# Nanobody variants against the Sphingobium head-tail adaptor protein

Target, the head-tail adaptor protein from Sphingobium: MKSGPRHDLIVIERATITRNPYNEPVETWTEYCREYAAVYYGNGTEQREAAQTQASQVASFEVLANSKTRTISVTDRISFGGGLWDIRSVAPIGRDGVKINAVRAAA

Starting nanobody, numbered sequentially along the chain: EVQLVESGGGLVQPGGSLTLSCAASGFIYNNRVMAWYRQAPGKKRELVAYINGGGEAYYMDSVKGRFTISRDNAKNSVYLQMNSLRAEDTAVYYCAKTSSFSESLSESSFDYWGQGTLVTVSS

Backbone model:
Amino acid sequence: MKSGPRHDLIVIERATITRNPYNEPVETWTEYCREYAAVYYGNGTEQREAAQTQASQVASFEVLANSKTRTISVTDRISFGGGLWDIRSVAPIGRDGVKINAVRAAA
Amino acid sequence: EVQLVESGGGLVQPGGSLTLSCAASGFIYNNRVMAWYRQAPGKKRELVAYINGGGEAYYMDSVKGRFTISRDNAKNSVYLQMNSLRAEDTAVYYCAKTSSFSESLSESSFDYWGQGTLVTVSS
Repeated sequence: MKSGPRHDLIVIERATITRNPYNEPVETWTEYCREYAAVYYGNGTEQREAAQTQASQVASFEVLANSKTRTISVTDRISFGGGLWDIRSVAPIGRDGVKINAVRAAA
Repeated sequence: EVQLVESGGGLVQPGGSLTLSCAASGFIYNNRVMAWYRQAPGKKRELVAYINGGGEAYYMDSVKGRFTISRDNAKNSVYLQMNSLRAEDTAVYYCAKTSSFSESLSESSFDYWGQGTLVTVSS
């Protein structure tokens, strides 16, 4: 239940390629930052457009600007709502906020 | 539909250099792993290098120090700079891309494959 705009904790993750104990390559995603976000799901038009591009669900995440959130990029990912989200774009909201447009990754 | 098209293969003398390019078309996610594989005649296809969305790379031991993988996300492209080429590097080189997140980077993790470009290293 939400009582104000930024109620939902999201985790921004960043990847590195590492080796497991068997010297095999793996991609390891670790927390880059965690932020409280206002989450806005796409409307009916945005969801239909996402379906035409084969994306499953579209959302925007609005967070406060800080030294880490200003550096979030389209190569990072979001962990939220039991799922993983691909970042399509990152843009400022004035000087105090960051808007992250994302789509839910397929399983 | 995602399509991968390799280019830049050819005939080169031992010790020479080539740059392979792979252009992706269609919708892609910038945070997916891209790779180069190669297949020599009579052999199984083998990994050459991986690169993740952030540009971090992994190389098989036999090419480490000689080959460099890079990517340009704005052009939806991945590159393989091959230096100090040897006869054993003769193969068809394939570009590949994952479609989902995976902890293991095995050949089965790659859903999209190009048709390949031939590199021949011969004196």

All structures and binding effects described here were computed, not measured.

## F101L

Replacing CDR3 residue F101 with leucine sharply decreased predicted affinity relative to the starting template. The phenylalanine had rested against target W29, R77, L84 and A105, whereas the mutant could not be placed reliably. Leucine, though hydrophobic, probably lacked the broad, flat surface suited to this patch.

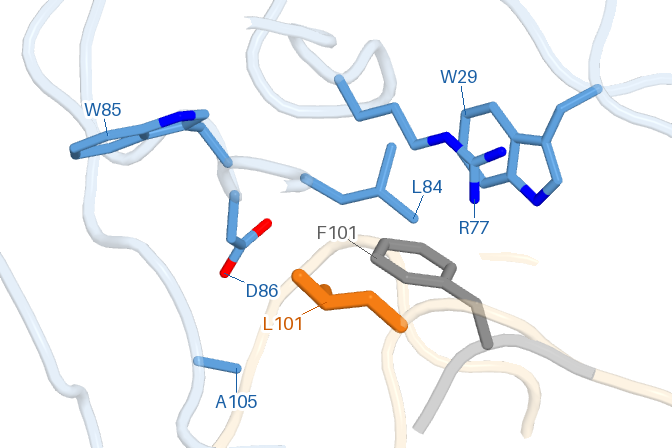
F101L is shown with the old side chain gray, the new one orange, and target residues including W29, R77 and L84 blue. These views use one predicted model apiece and draw its polar contacts as dashes; the text counts only contacts that most of the models share.

## N52P and F101E

Together, N52P in CDR2 and F101E were computed to be strongly unfavorable. Binder N52 had lain against target I17, but no dependable complex emerged for the mutant. Proline may have distorted the loop, or glutamate may have been repelled by target D86.

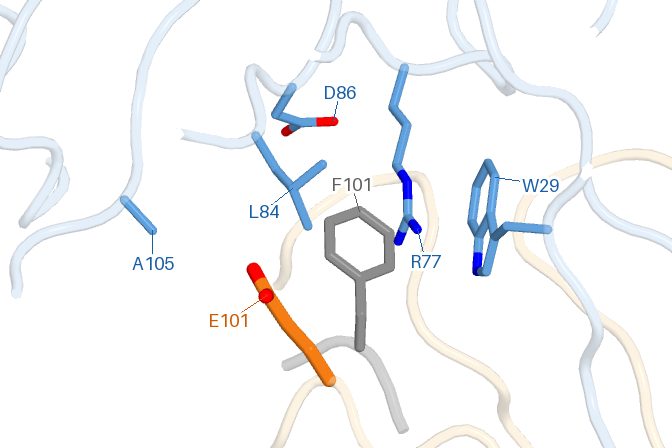
F101E is shown with target W29, R77, L84 and D86.

## S104W and L105W

The modelled interaction got weaker with S104W and L105W in CDR3. In the template, S104 grazed target V26, and L105 sat against target P25 and V26. The mutant's placement was uncertain, so crowding by adjacent tryptophans was only a possible explanation.

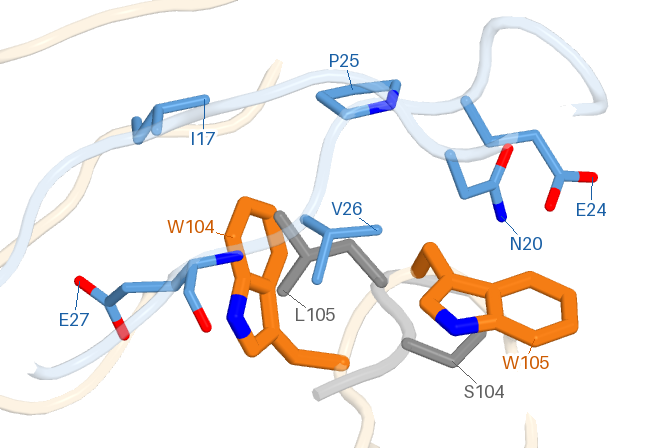
S104W and L105W are shown with target E24, P25, V26 and E27.

## Y58L and E103Y

Predicted affinity decreased when Y58L in CDR2 accompanied E103Y in CDR3. Binder Y58 had contacted target R19 and P25, while binder E103 shared a backbone hydrogen bond with target E27. No trustworthy arrangement was obtained, and neither replacement could be singled out.

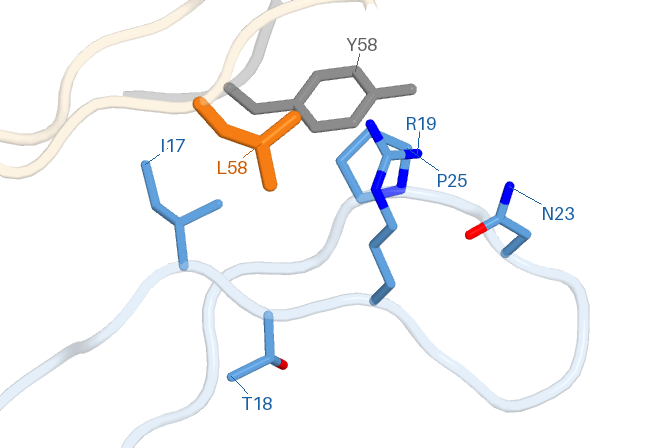
Y58L is shown with target I17, R19 and P25.

## F101Y and S104L

The CDR3 pair F101Y and S104L was computed to be favorable, and this mutant became the template. Tyrosine kept the ring's contacts with target W29, R77, L84 and A105 and added a hydrogen bond to target D86. Leucine lay against target E24, whereas serine had only brushed V26. The hydroxyl, the extra packing or both could have helped.

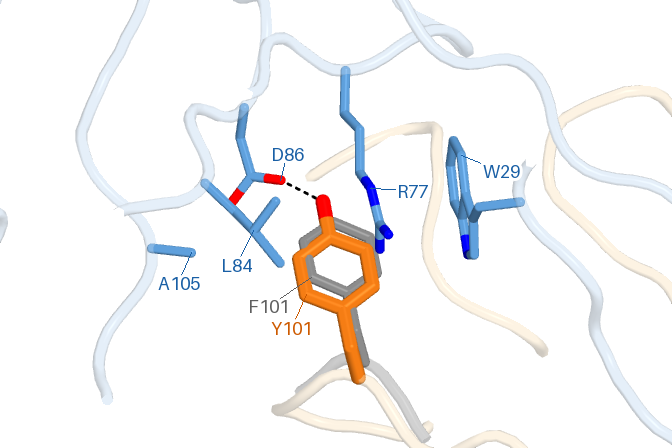
F101Y is shown with target W29, R77, L84 and D86.

## Y58L

With Y58L alone, the modelled interaction got stronger, and the replacement was carried forward. The side chain kept its contact with target P25 and exchanged target R19 for I17. A compact aliphatic residue plausibly suited this nonpolar pair better than tyrosine did.

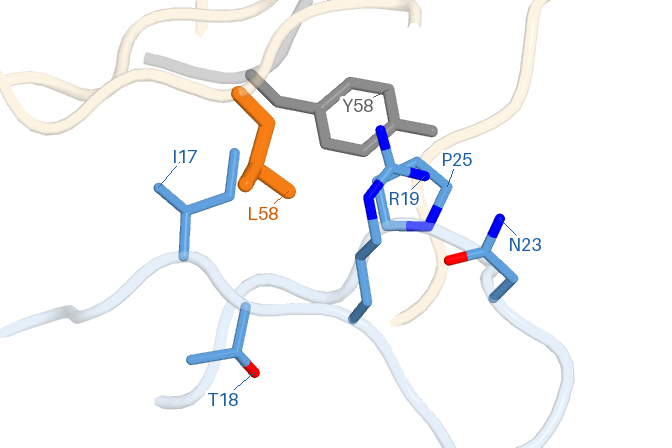
Y58L is shown beside target I17, R19 and P25.

## F27T and G53S

Combining F27T in CDR1 with G53S in CDR2 greatly decreased predicted affinity. Binder F27 had leaned on target R88, but threonine found no lasting partner. Serine pressed against target T75, which glycine had scarcely reached, and binder K64 came near the similarly charged target R19. Lost aromatic packing, crowding and repulsion were all possible causes.

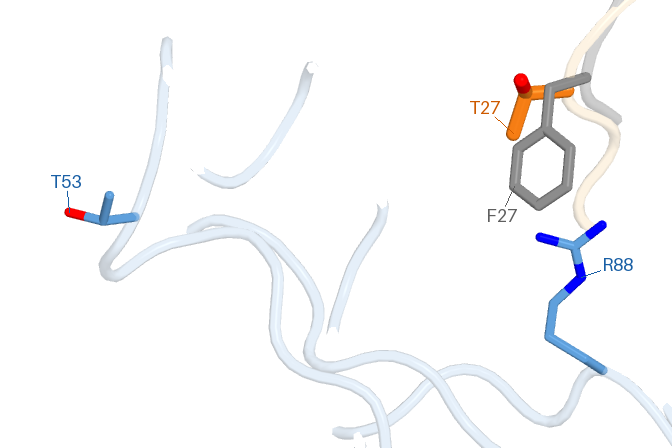
F27T is shown with target T53 and R88.

## G53L

G53L by itself was computed to be highly unfavorable. Leucine made fuller contact with target T75, but CDR1 lost packing: binder Y29 shifted from target D86 to V103, binder N30 left target V74, and binder N31 left target W29. Added bulk in CDR2 apparently displaced the neighboring loop from the target.

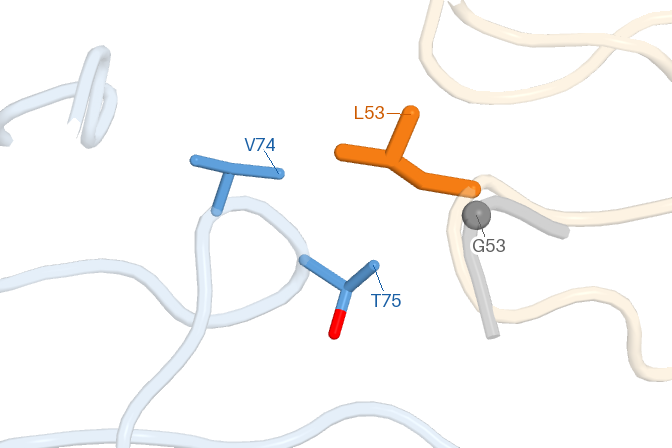
G53L is shown with target V74 and T75.

## Y29R and N52I

Predicted affinity increased with Y29R in CDR1 and N52I in CDR2, and both entered the template. Tyrosine had simply rested on target D86. Arginine added a salt bridge to that acid and hydrogen bonds to target S56 and the backbone of target R104.

Isoleucine settled against target A15, T16, I17 and E27, which asparagine had only skimmed. Charge pairing, fuller packing or both presumably outweighed the loss of binder N31's hydrogen bond to the target D76 backbone and binder L105's contact with target I17.

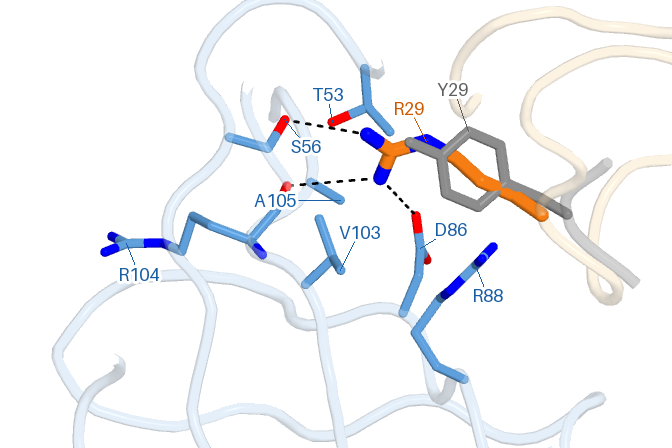
Y29R is shown with target S56, D86 and R104.

## N30H and L105Y

N30H in CDR1 and L105Y in CDR3 made the modelled interaction weaker. Histidine preserved the contact with target V74. Tyrosine packed against and hydrogen-bonded to target E27, but gave up leucine's packing on target P25 and V26 and its backbone hydrogen bond with P25. Leaving that strand edge may have cost more than new contacts elsewhere returned.

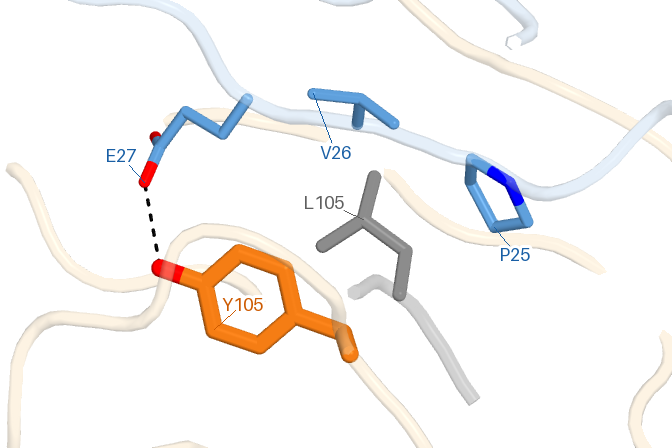
L105Y is shown with target P25, V26 and E27.

## F27Y and A57W

The mutant carrying F27Y in CDR1 and A57W in CDR2 was computed to be unfavorable. Phenylalanine had fitted against target T53, R88 and V103, while tyrosine made only glancing contact with target S56, R88 and V103. Tryptophan, like alanine, hardly reached target I17, so its bulk seemed to offer no compensation.

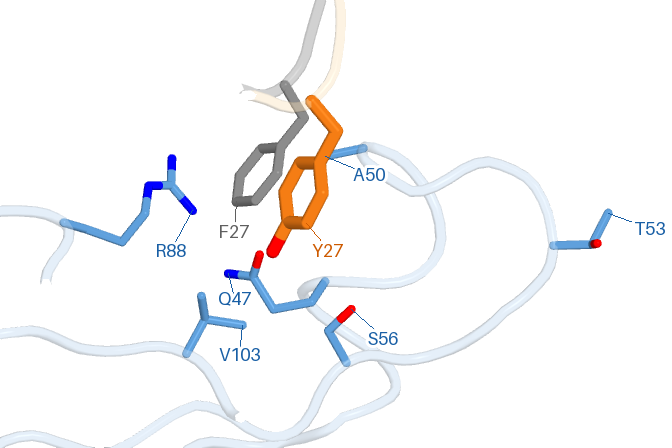
F27Y is shown with target T53, S56, R88 and V103.

## R29Y and Y101F

Restoring the starting residues through R29Y and Y101F decreased predicted affinity. Both rings touched target D86, but the arginine's salt bridge and hydrogen bonds disappeared, as did the bond from the binder Y101 hydroxyl. This suggested that the acid was better served by polar partners than by packing alone.

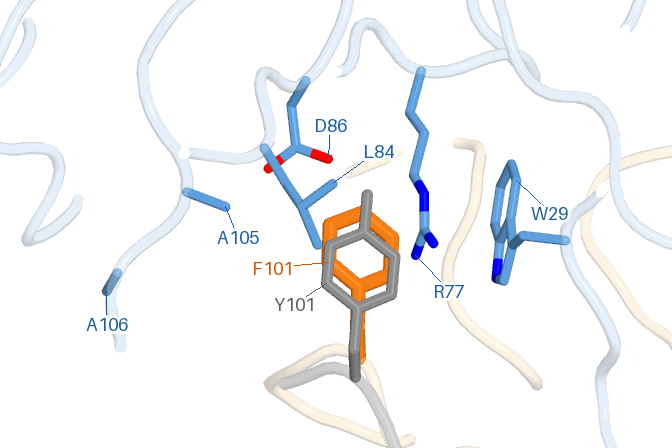
Y101F is shown with target W29, R77, L84 and D86.

## F27Y and N30V

Predicted affinity stayed about level with F27Y and N30V in CDR1, so the template was retained. Tyrosine again lost the phenylalanine's packing, merely brushing target V103, while valine maintained contact with target V74. Binder R32 switched its salt bridge from target D86 to E27, and binder V33 and Y50 gained packing. These shifts may have offset the looser ring.

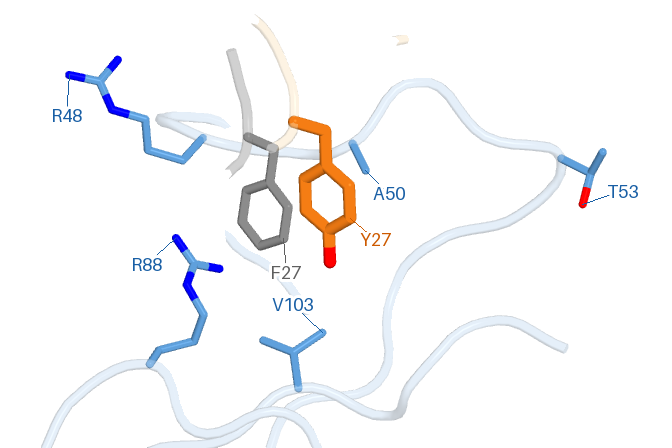
F27Y is shown beside target T53, R88 and V103.

## E56D and Y101F

E56D in CDR2 with Y101F was computed to be roughly neutral, and neither was kept. The shorter aspartate lost glutamate's hydrogen bond to the target I17 backbone and most of its packing on target T16 and I17. Phenylalanine stayed against target W29, R77 and L84 without bonding to D86. The contacts did not explain why these losses were tolerated, but the result hinted that R29Y had mattered more in the earlier double reversion.

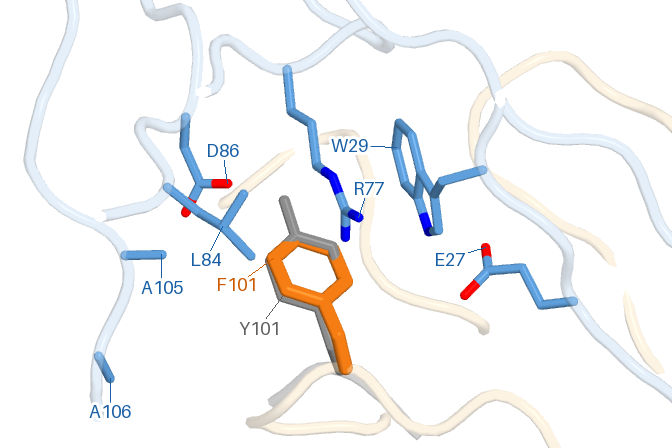
Y101F is shown beside target W29, R77, L84 and D86.

## G53T

The modelled interaction became much weaker with G53T. Where glycine had grazed target T75, threonine contacted target W29 and T75 and hydrogen-bonded to target E27. However, binder I28 lost its backbone hydrogen bond to target R88, and binder N30 and N31 lost their packing on target V74 and W29, respectively. As with leucine, local gains appeared to come at CDR1's expense.

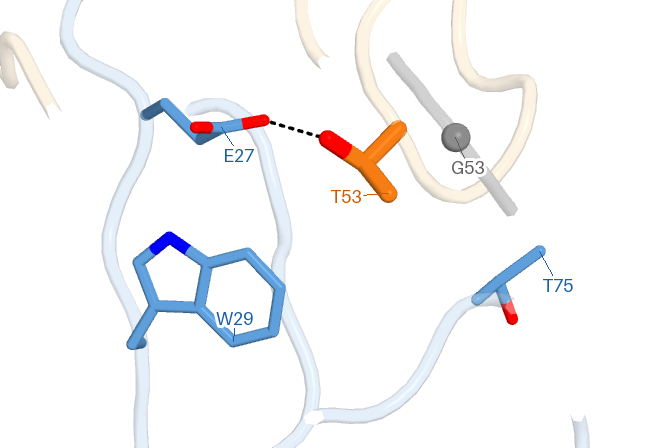
G53T is shown with target E27, W29 and T75.

## G53Y and S102K

A large decrease in predicted affinity followed G53Y in CDR2 and S102K in CDR3. Tyrosine covered target V74 and T75, while binder N30 lost target V74 and binder F27 and I28 lost target R88. Lysine only brushed target E27, replacing a serine with no stable contact. The recurring CDR1 disruption pointed toward binder position 53, without excluding a role for lysine.

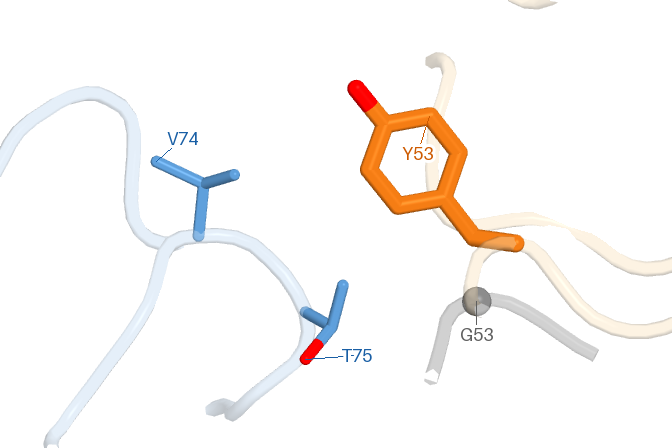
G53Y is shown with target V74 and T75.

## E103Y

On its own, E103Y left the modelled interaction essentially unchanged and was not adopted. The backbone hydrogen bond with target E27 persisted, and the ring added contact with target V26. This CDR3 position probably contributed mainly through its backbone. Neither Y58L nor E103Y was computed to be unfavorable when introduced singly into later templates, so their earlier joint result may have depended on the surrounding sequence.

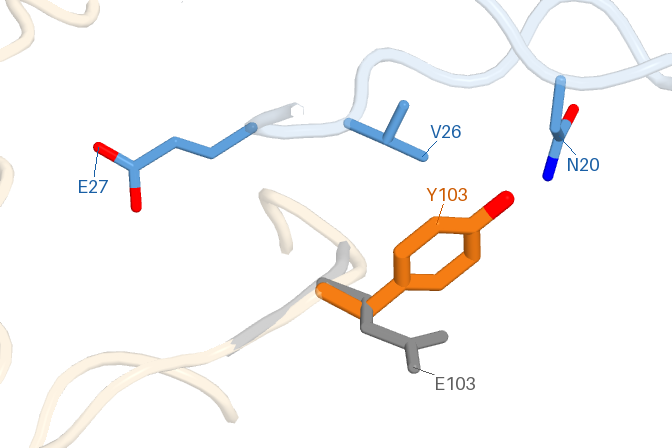
E103Y is shown with target N20, V26 and E27.

## Y29R, N52I, Y58L, F101Y and S104L combined

The best design overall carried these five replacements, and its predicted affinity was far above that of the start, with a confidently modelled interface.

Final nanobody: EVQLVESGGGLVQPGGSLTLSCAASGFIRNNRVMAWYRQAPGKKRELVAYIIGGGEALYMDSVKGRFTISRDNAKNSVYLQMNSLRAEDTAVYYCAKTSSYSELLSESSFDYWGQGTLVTVSS

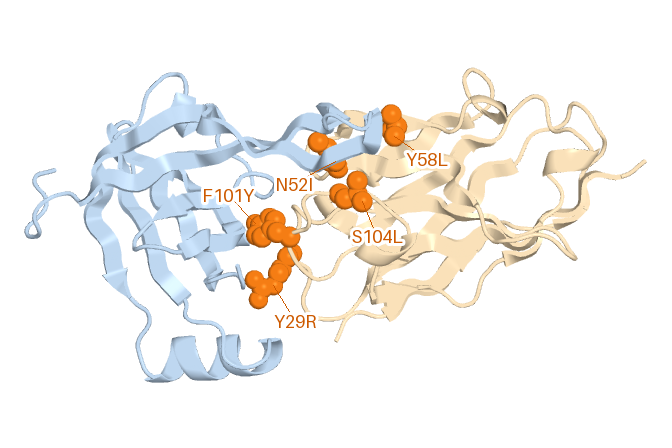
The whole final complex is shown with the target pale blue, the binder pale orange and the side chains that differ from the start as orange spheres.

The predictions favored polar partners around target D86: salt bridges from binder R29 and R32, and hydrogen bonds from binder N31 and Y101. At binder position 101, an aromatic ring against target W29, R77 and L84 seemed more important than the hydroxyl. Of the residues tried at binder position 27, phenylalanine packed most fully on target T53, R88 and V103.

Along the target strands bearing I17 and P25, the models favored aliphatic side chains at binder I52, L58, L104 and L105, although only Y58L was assessed alone. Backbone hydrogen bonds from binder positions 103 and 105 to target E27 and P25 completed that edge.

The predictions argued against leucine or glutamate at binder position 101 and, less certainly, large aromatics at 104 and 105. Most consistently, they favored keeping binder G53: every mutant with a side chain there was computed to be much weaker and lost CDR1 contacts.